Sequence changes in a minibinder against Cytobacillus shikimate kinase

The target is shikimate kinase from Cytobacillus: MEDKSIVLIGFMGVGKTSIGTELAKKLHWGLIDTDERIEQQFGMSTSKIFLDHGEEVFRKAESELIEQLSAEEKQILSLGGGAFLNSKNREICLQNSTVVLIELSWENWLDRYPLIKDTRPKLNGLSTDEMYHLYKERQAHYQPYHLKINVDGKTAEEAAELIVSGIG

The starting binder is a 75-residue minibinder: METRREKRERLARIASGMIERAYRAGIISERKYRRYTRLQRAAANAPPSGGPNSADDAAIEALERLILELAGYLQ

Here is the predicted structure of the unmutated complex.
């Protein structure tokens, strides 16, 4: 349906939540960042959740949230970068939502890296080659999708315009 | 209340599960899998300290760093 939720997927640092914010403004829809919502539910950062409870607890909360929210109307879901590693999450999103992949080329991602490295501490200690490997391996997990938007050289507002035009 | 030894054991289990999951998902290479497994084993099996809790504290810190690194691959 025209009002079914929009799910944004993509590698860390591509601007999913910023693009989702602009998209929500254009559509007059809600925006939910799933990692942020899980942090609110636990009262702690995702890193702390992993340390205190383990990955399985985080993934269960993630899947439950996706199942609940993807079925809602007029919502934009910005998913954590690892959410599509789980095939059930992929199936639910594809069935209930319009799945949009936000693509940023390696060169443009690398240009952004100095701006995001302090907020993405899990990248610390990786060489450029190791970061490229992670980037490349993650692309295999960002499928299937309904729409792919390349955001090289685009503002979040311009990217949101591409999504609106692409969904039609 | 969780003791330092109990915390070390819990973190060791969390790290082991994350290493296995990352490897099965193809996110880390066999070389990284072996390296992370060695780090996890070393921290999990560190000998008890006879004085201060420095051995448990060092092992806990190592496991926490490993879990956070693995979270980057899995998150």
């Amino acid at each position: 349906m025209e009002d079914k939720s929009i799910v944004l997927i993509g590698f860390m640092g591509v601007g999913k939540t910023s693009i989702g914010t602009e998209l929500a403004k254009k559509l007059h829809w809600g925006l939910i960042d799933t990692d942020e919502r899980i942090e609110q539910q636990f009262g702690m950062s995702t890193s702390k959740i992993f340390l205190d409870h383990g990955e399985e607890v985080f993934r269960k909360a993630e899947s439950e949230l996706i199942e609940q929210l993807s079925a809602e109307e007029k919502q934009i879901l910005s998913l954590g970068g690892g959410a599509f590693l789980n095939s059930k999450n992929r199936e639910i999103c594809l069935q209930n939502s319009t799945v949009v992949l936000i693509e940023l080329s390696w060169e443009n991602w690398l240009d952004r890296y100095p701006l995001i490295k302090d907020t993405r501490p899990k990248l610390n200690g990786l060489s450029t080659d190791e970061m490229y490997h992670l980037y490349k391996e993650r692309q295999a997990h960002y499928q299937p999708y309904h729409l792919k938007i390349n955001v090289d050289g685009k503002t979040a507002e311009e990217a949101a315009e591409l999504i609106v035009s692409g969904i039609g | 209340m969780e003791t330092r030894r109990e915390k070390r054991e819990r973190l060791a289990r969390i790290a082991s599960g994350m290493i296995e999951r990352a490897y099965r998902a193809g996110i880390i290479s066999e070389r990284k899998y072996r390296r992370y497994t060695r780090l996890q084993r070393a921290a999990a099996n560190a000998p008890p300290s006879g004085g201060p809790n420095s051995a448990d504290d060092a092992a806990i810190e190592a496991l926490e760093r490993l879990i956070l690194e693995l979270a980057g691959y899995l998150q």

Binder helices 1 and 3 sit against target residues 47 to 55, where hydrophobic F50 and L51 lie beside acidic D52 and E55. The binder's C-terminus reaches target R59, G82, K122 and R138, while its I27 meets target L85 and its K32 pairs with target E130.

All structures and binding effects here are computed, not measured. Each trial modifies the best design so far, called the reference, and is compared with it.

1. Changing I to V at binder position 67 ranks higher, and this becomes the reference. Both side chains pack from helix 3 against target F50 and L51. Valine keeps the branched hydrophobic shape with one carbon fewer and may fit more comfortably, but the unchanged contacts do not explain the gain.

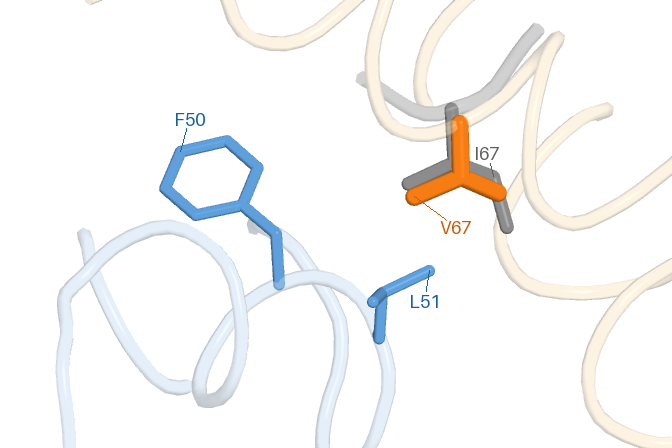
I to V at position 67, with the old side chain gray, the new one orange, and target F50 and L51 blue. In every panel, a dashed line is a polar contact in that particular model; the description keeps to bonds found in a majority of the models.

2. With Y to I at position 73, computed binding goes up, and the change is kept. This helix 3 residue retains its backbone hydrogen bond to target R138 and now lies against target L126. Elsewhere, binder Q75 gains contact with target F58, and binder M18 loses contact with target E55. The benefit could come from the added hydrophobic packing or from a resettled C-terminus.

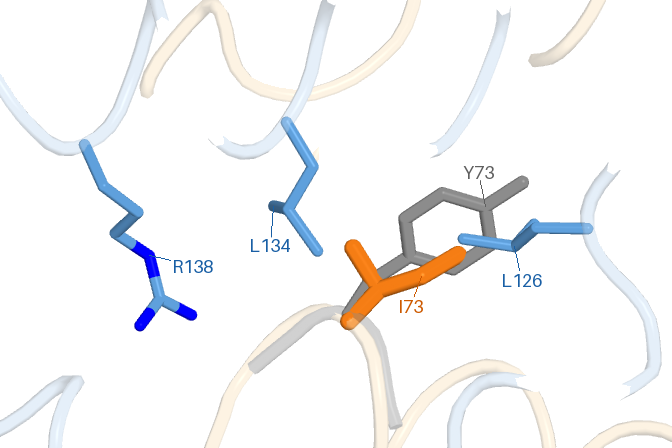
Y to I at position 73, near target L126, L134 and R138.

3. Combining A to V at position 25 with L to H at position 74 ranks lower, so the reference stands. Position 25, in helix 1, only grazes target H141 either way. In helix 3, H74 gains a backbone hydrogen bond to target G82 but gives up leucine's packing on target E55 and backbone bonds to R59 and R138. Binder K32 also loses its salt bridge to target E130. Position 74 looks the likelier cause, though the pair cannot be separated.

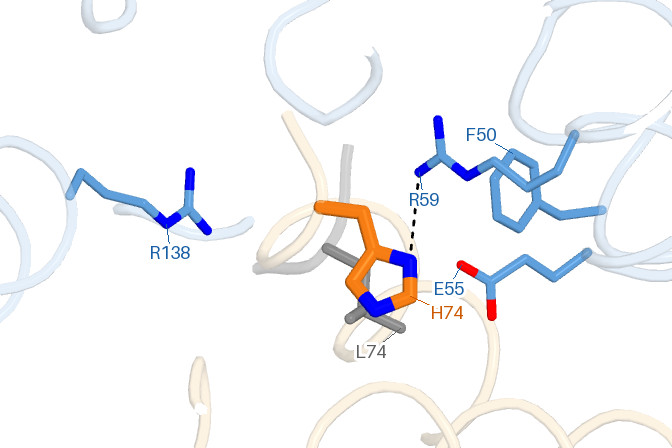
L to H at position 74, with target F50, E55, R59 and R138.

4. R to D at position 10 is predicted to be very damaging and is dropped. From helix 1, arginine rests on target D52 and hydrogen-bonds to the backbone of L51 and D52, whereas aspartate makes no lasting contact. It is probably too short, cannot donate to backbone carbonyls, and may be repelled by this acidic patch.

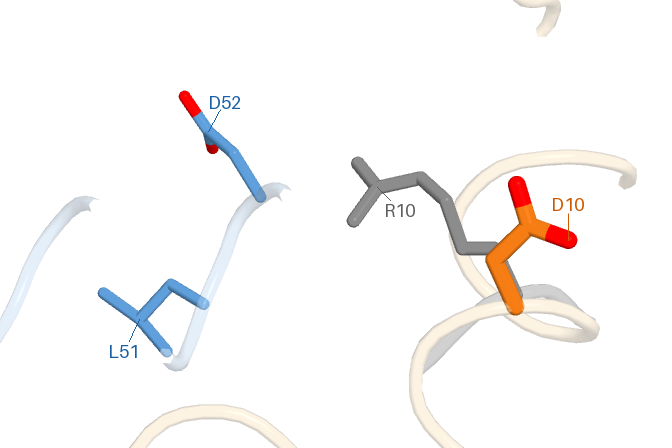
R to D at position 10, beside target L51 and D52.

5. S to P at position 29 together with A to F at position 71 is predicted to be advantageous, and both carry forward. Loop residue P29 just brushes target H133, where serine had no stable contact. In helix 3, A71 reached only target F50, while F71 also covers T46, S47 and K122. Binder A25, I27 and Q75 gain contacts with target H141, R138 and R59, respectively, although binder L68 and L74 lose some. The ring plausibly fills spare room, but neither change is tested alone.

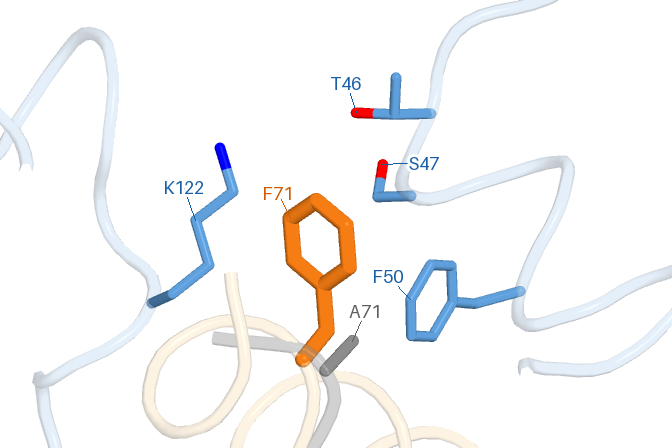
A to F at position 71, among target T46, S47, F50 and K122.

6. L to F at position 63 plus E to K at position 64 ranks far lower, and neither is kept. In the reference's helix 3, L63 has no regular target contact and E64 lies against target L51. The variant cannot be placed reliably on the target, so it is unclear whether added bulk or reversed charge is responsible.

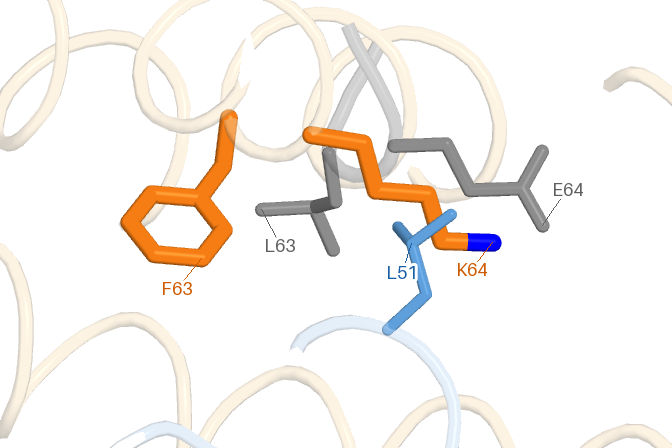
L to F at position 63 and E to K at position 64, laid onto the reference pose beside target L51.

7. After G to A at position 72, computed binding goes down sharply, so glycine stays. This helix 3 glycine lightly touches target M12, K122 and L123. Alanine packs against K122, while binder I27 loses target R138 and binder Q75 loses its hydrogen bond to target R59. Even a methyl group may be enough to shift the helix here.

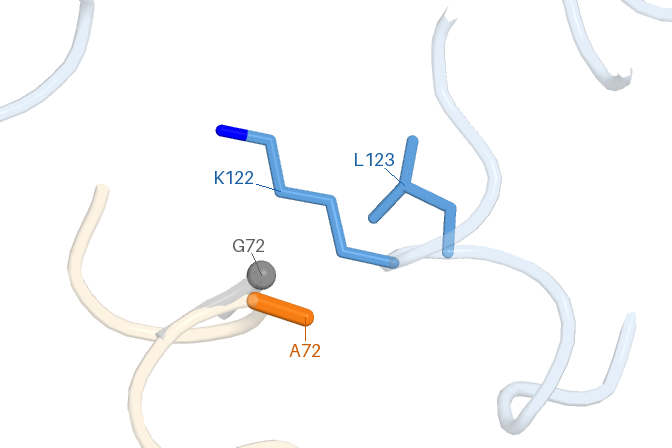
G to A at position 72, next to target K122 and L123.

8. Pairing E to R at position 69 with G to A at position 72 ranks far lower and is discarded. Where E69 in helix 3 only skimmed the target, R69 forms a salt bridge with target E130 and a hydrogen bond to the G125 backbone. A72 now meets target L126, and binder I27 again loses target R138. The new polar contacts evidently do not rescue the alanine, and the effect of R69 alone remains unknown.

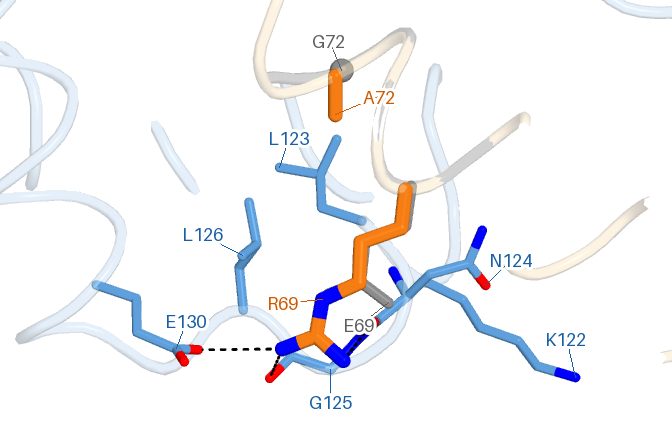
E to R at position 69 and G to A at position 72, with target K122 through L126 and E130.

9. I to Y at both positions 27 and 73 is predicted to be tolerated, ranking about level with the reference, which stays. Loop residue Y27 keeps target L85 and R138, adds L134, E137 and H141, and hydrogen-bonds to R138 and H141. Y73 makes the same contacts as I73, so reaching target L126 does not require isoleucine. Meanwhile, binder Q75 loses its backbone bonds to target G81 and G82. Gains and losses may simply cancel.

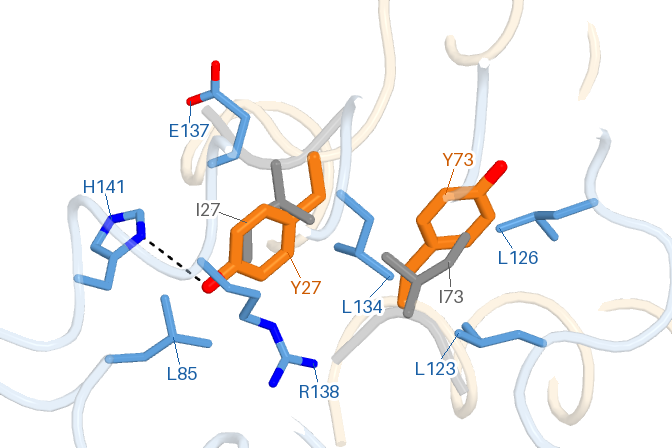
I to Y at positions 27 and 73, with target residues including L85, L126, L134, R138 and H141.

10. P to F at position 52 ranks far lower, and proline is retained. Neither residue makes a persistent target contact from this binder loop, although binder I27 loses its packing on target R138. The contacts offer little explanation. Proline's rigidity may help hold the binder's own shape.

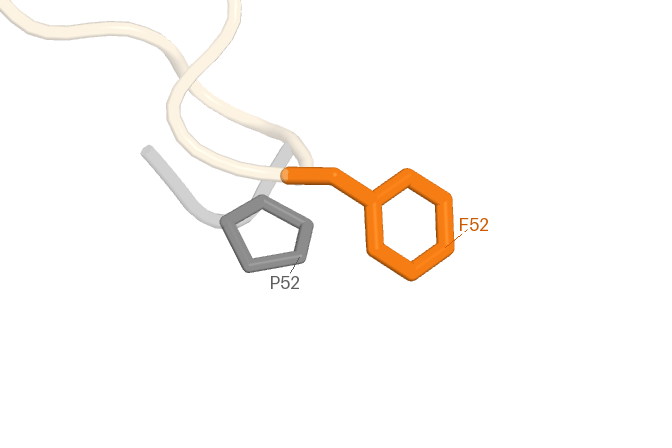
P to F at position 52, with no target residue close enough to draw.

11. With E to D at position 64 and L to P at position 68, computed binding goes down steeply, and both are dropped. The original residues pack from helix 3 onto target L51, but the variant has no dependable docked position. Proline lacks the backbone NH that a helix needs, making it the natural suspect, though aspartate may contribute.

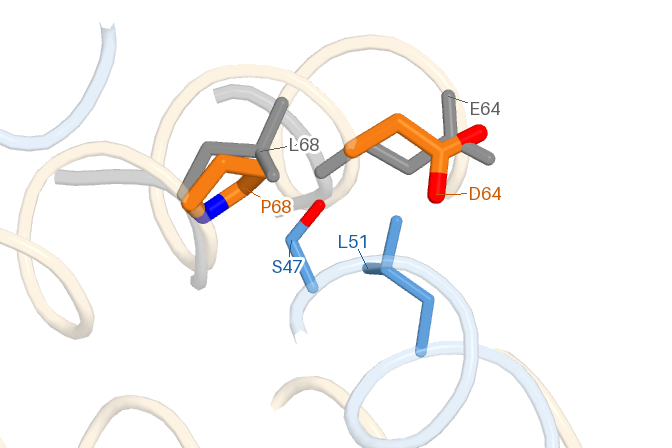
E to D at position 64 and L to P at position 68, near target S47 and L51.

12. L to W at position 68 is predicted to be strongly damaging, so leucine remains. Tryptophan trades leucine's contact with target L51 for S47, P121 and K122, and binder I27 comes off target R138. The large ring probably cannot occupy leucine's place, and its new contacts do not appear to compensate.

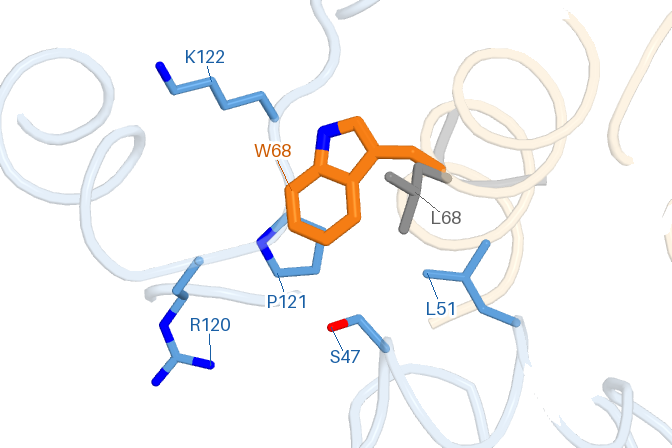
L to W at position 68, with target S47, L51, R120, P121 and K122.

13. Changing I to A at position 14 ranks far lower and is not kept. Isoleucine in helix 1 covers target G54, which alanine fails to reach. Binder R10 also loses target D52, and binder L11 loses target L51. Because glycine has no side chain, the binder likely has to supply the bulk here, supporting the neighbouring contacts as well.

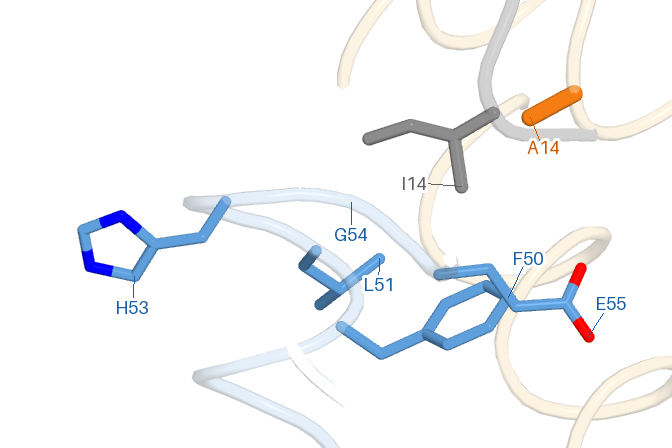
I to A at position 14, facing target F50, L51, H53, G54 and E55.

14. When R to K at position 10 joins E to S at position 64, computed binding goes down a long way, and the reference holds. Lysine keeps the hydrogen bond to the target D52 backbone but loses the bond to L51 and the packing on D52. Serine scarcely reaches target L51, against which glutamate rested. Arginine's branched donor group and glutamate's length may both matter, but their shares are unresolved.

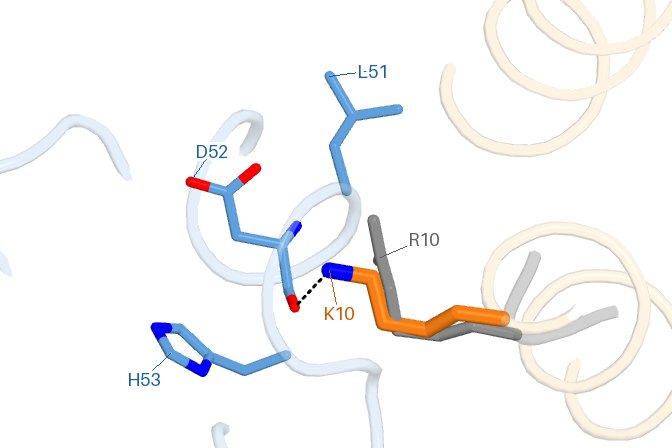
R to K at position 10, alongside target L51, D52 and H53.

15. Q to L at position 75 ranks lower, leaving glutamine at the C-terminus. Leucine preserves the backbone bonds to target G81 and G82 and the packing on F58, and it adds K122. However, it cannot make glutamine's side-chain hydrogen bonds to target D35 and R59, which suggests that this partly charged spot prefers a polar group.

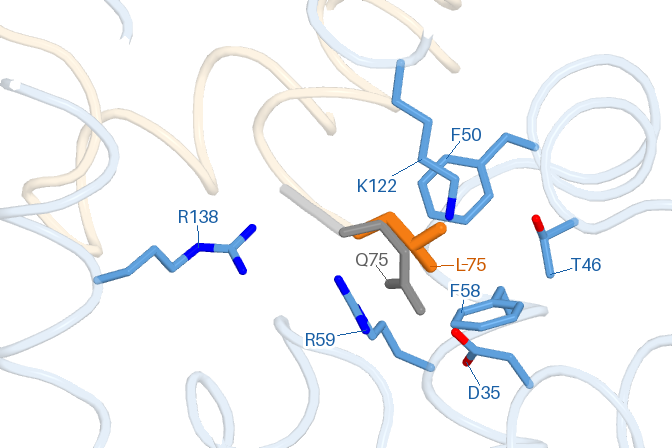
Q to L at position 75, with target residues including D35, F58, R59 and K122.

16. L to Q at position 74 is predicted to be severely damaging and is rejected. Leucine hydrogen-bonds to target R59 through its backbone, whereas glutamine uses its side chain and adds a backbone bond to target R138. Next door, binder Q75 loses target D35, F58 and R59. The new amide may compete for R59 and displace the terminal residue.

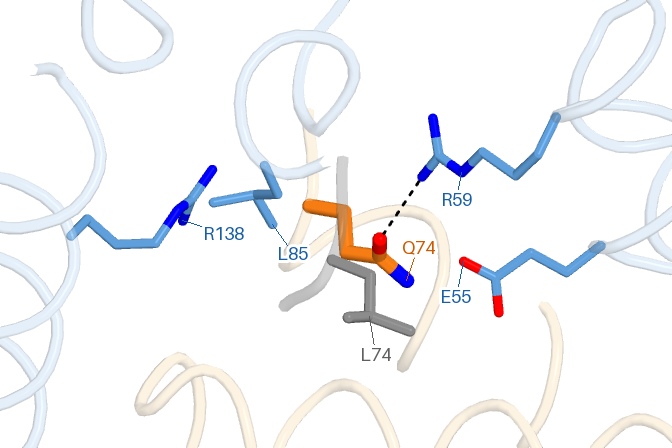
L to Q at position 74, near target E55, R59, L85 and R138.

The best design is the one from trial 5, which carries P29, V67, F71 and I73 and ranks far higher than the start, with a confidently predicted interface: METRREKRERLARIASGMIERAYRAGIIPERKYRRYTRLQRAAANAPPSGGPNSADDAAIEALERLVLELFGILQ

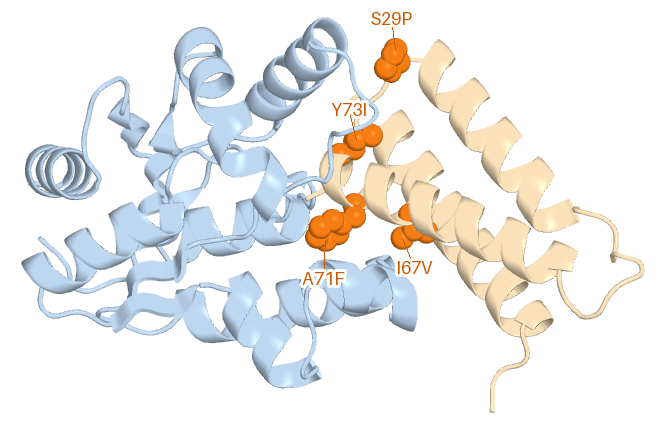
The final complex, with the target pale blue, the binder pale orange and side chains that differ from the start as orange spheres.

For this target, the predictions favor closely fitted hydrophobic packing around its F50 and L51. That means binder V67, a medium-sized L68 and probably an aromatic F71, whose gain came jointly with P29. Binder L11, M18 and E64 complete the patch. On helix 1, they favor arginine at position 10 to donate hydrogen bonds to the target backbone, and a substantial hydrophobic side chain at position 14 over target G54. Binder R21 pairs with target E55, and binder R31 and K32 with target E130, although those positions are untested.

At the binder's C-terminus, the predictions favor glycine at 72, isoleucine at 73, leucine at 74 and a polar glutamine at 75 that reaches target D35 and R59. They argue against an acid at 10, trimming 14, enlarging 68 or 72, polar replacements at 74 and probably proline within helix 3. Binder P52 is worth keeping despite lying away from the target, and new contacts deserve caution whenever they displace existing ones.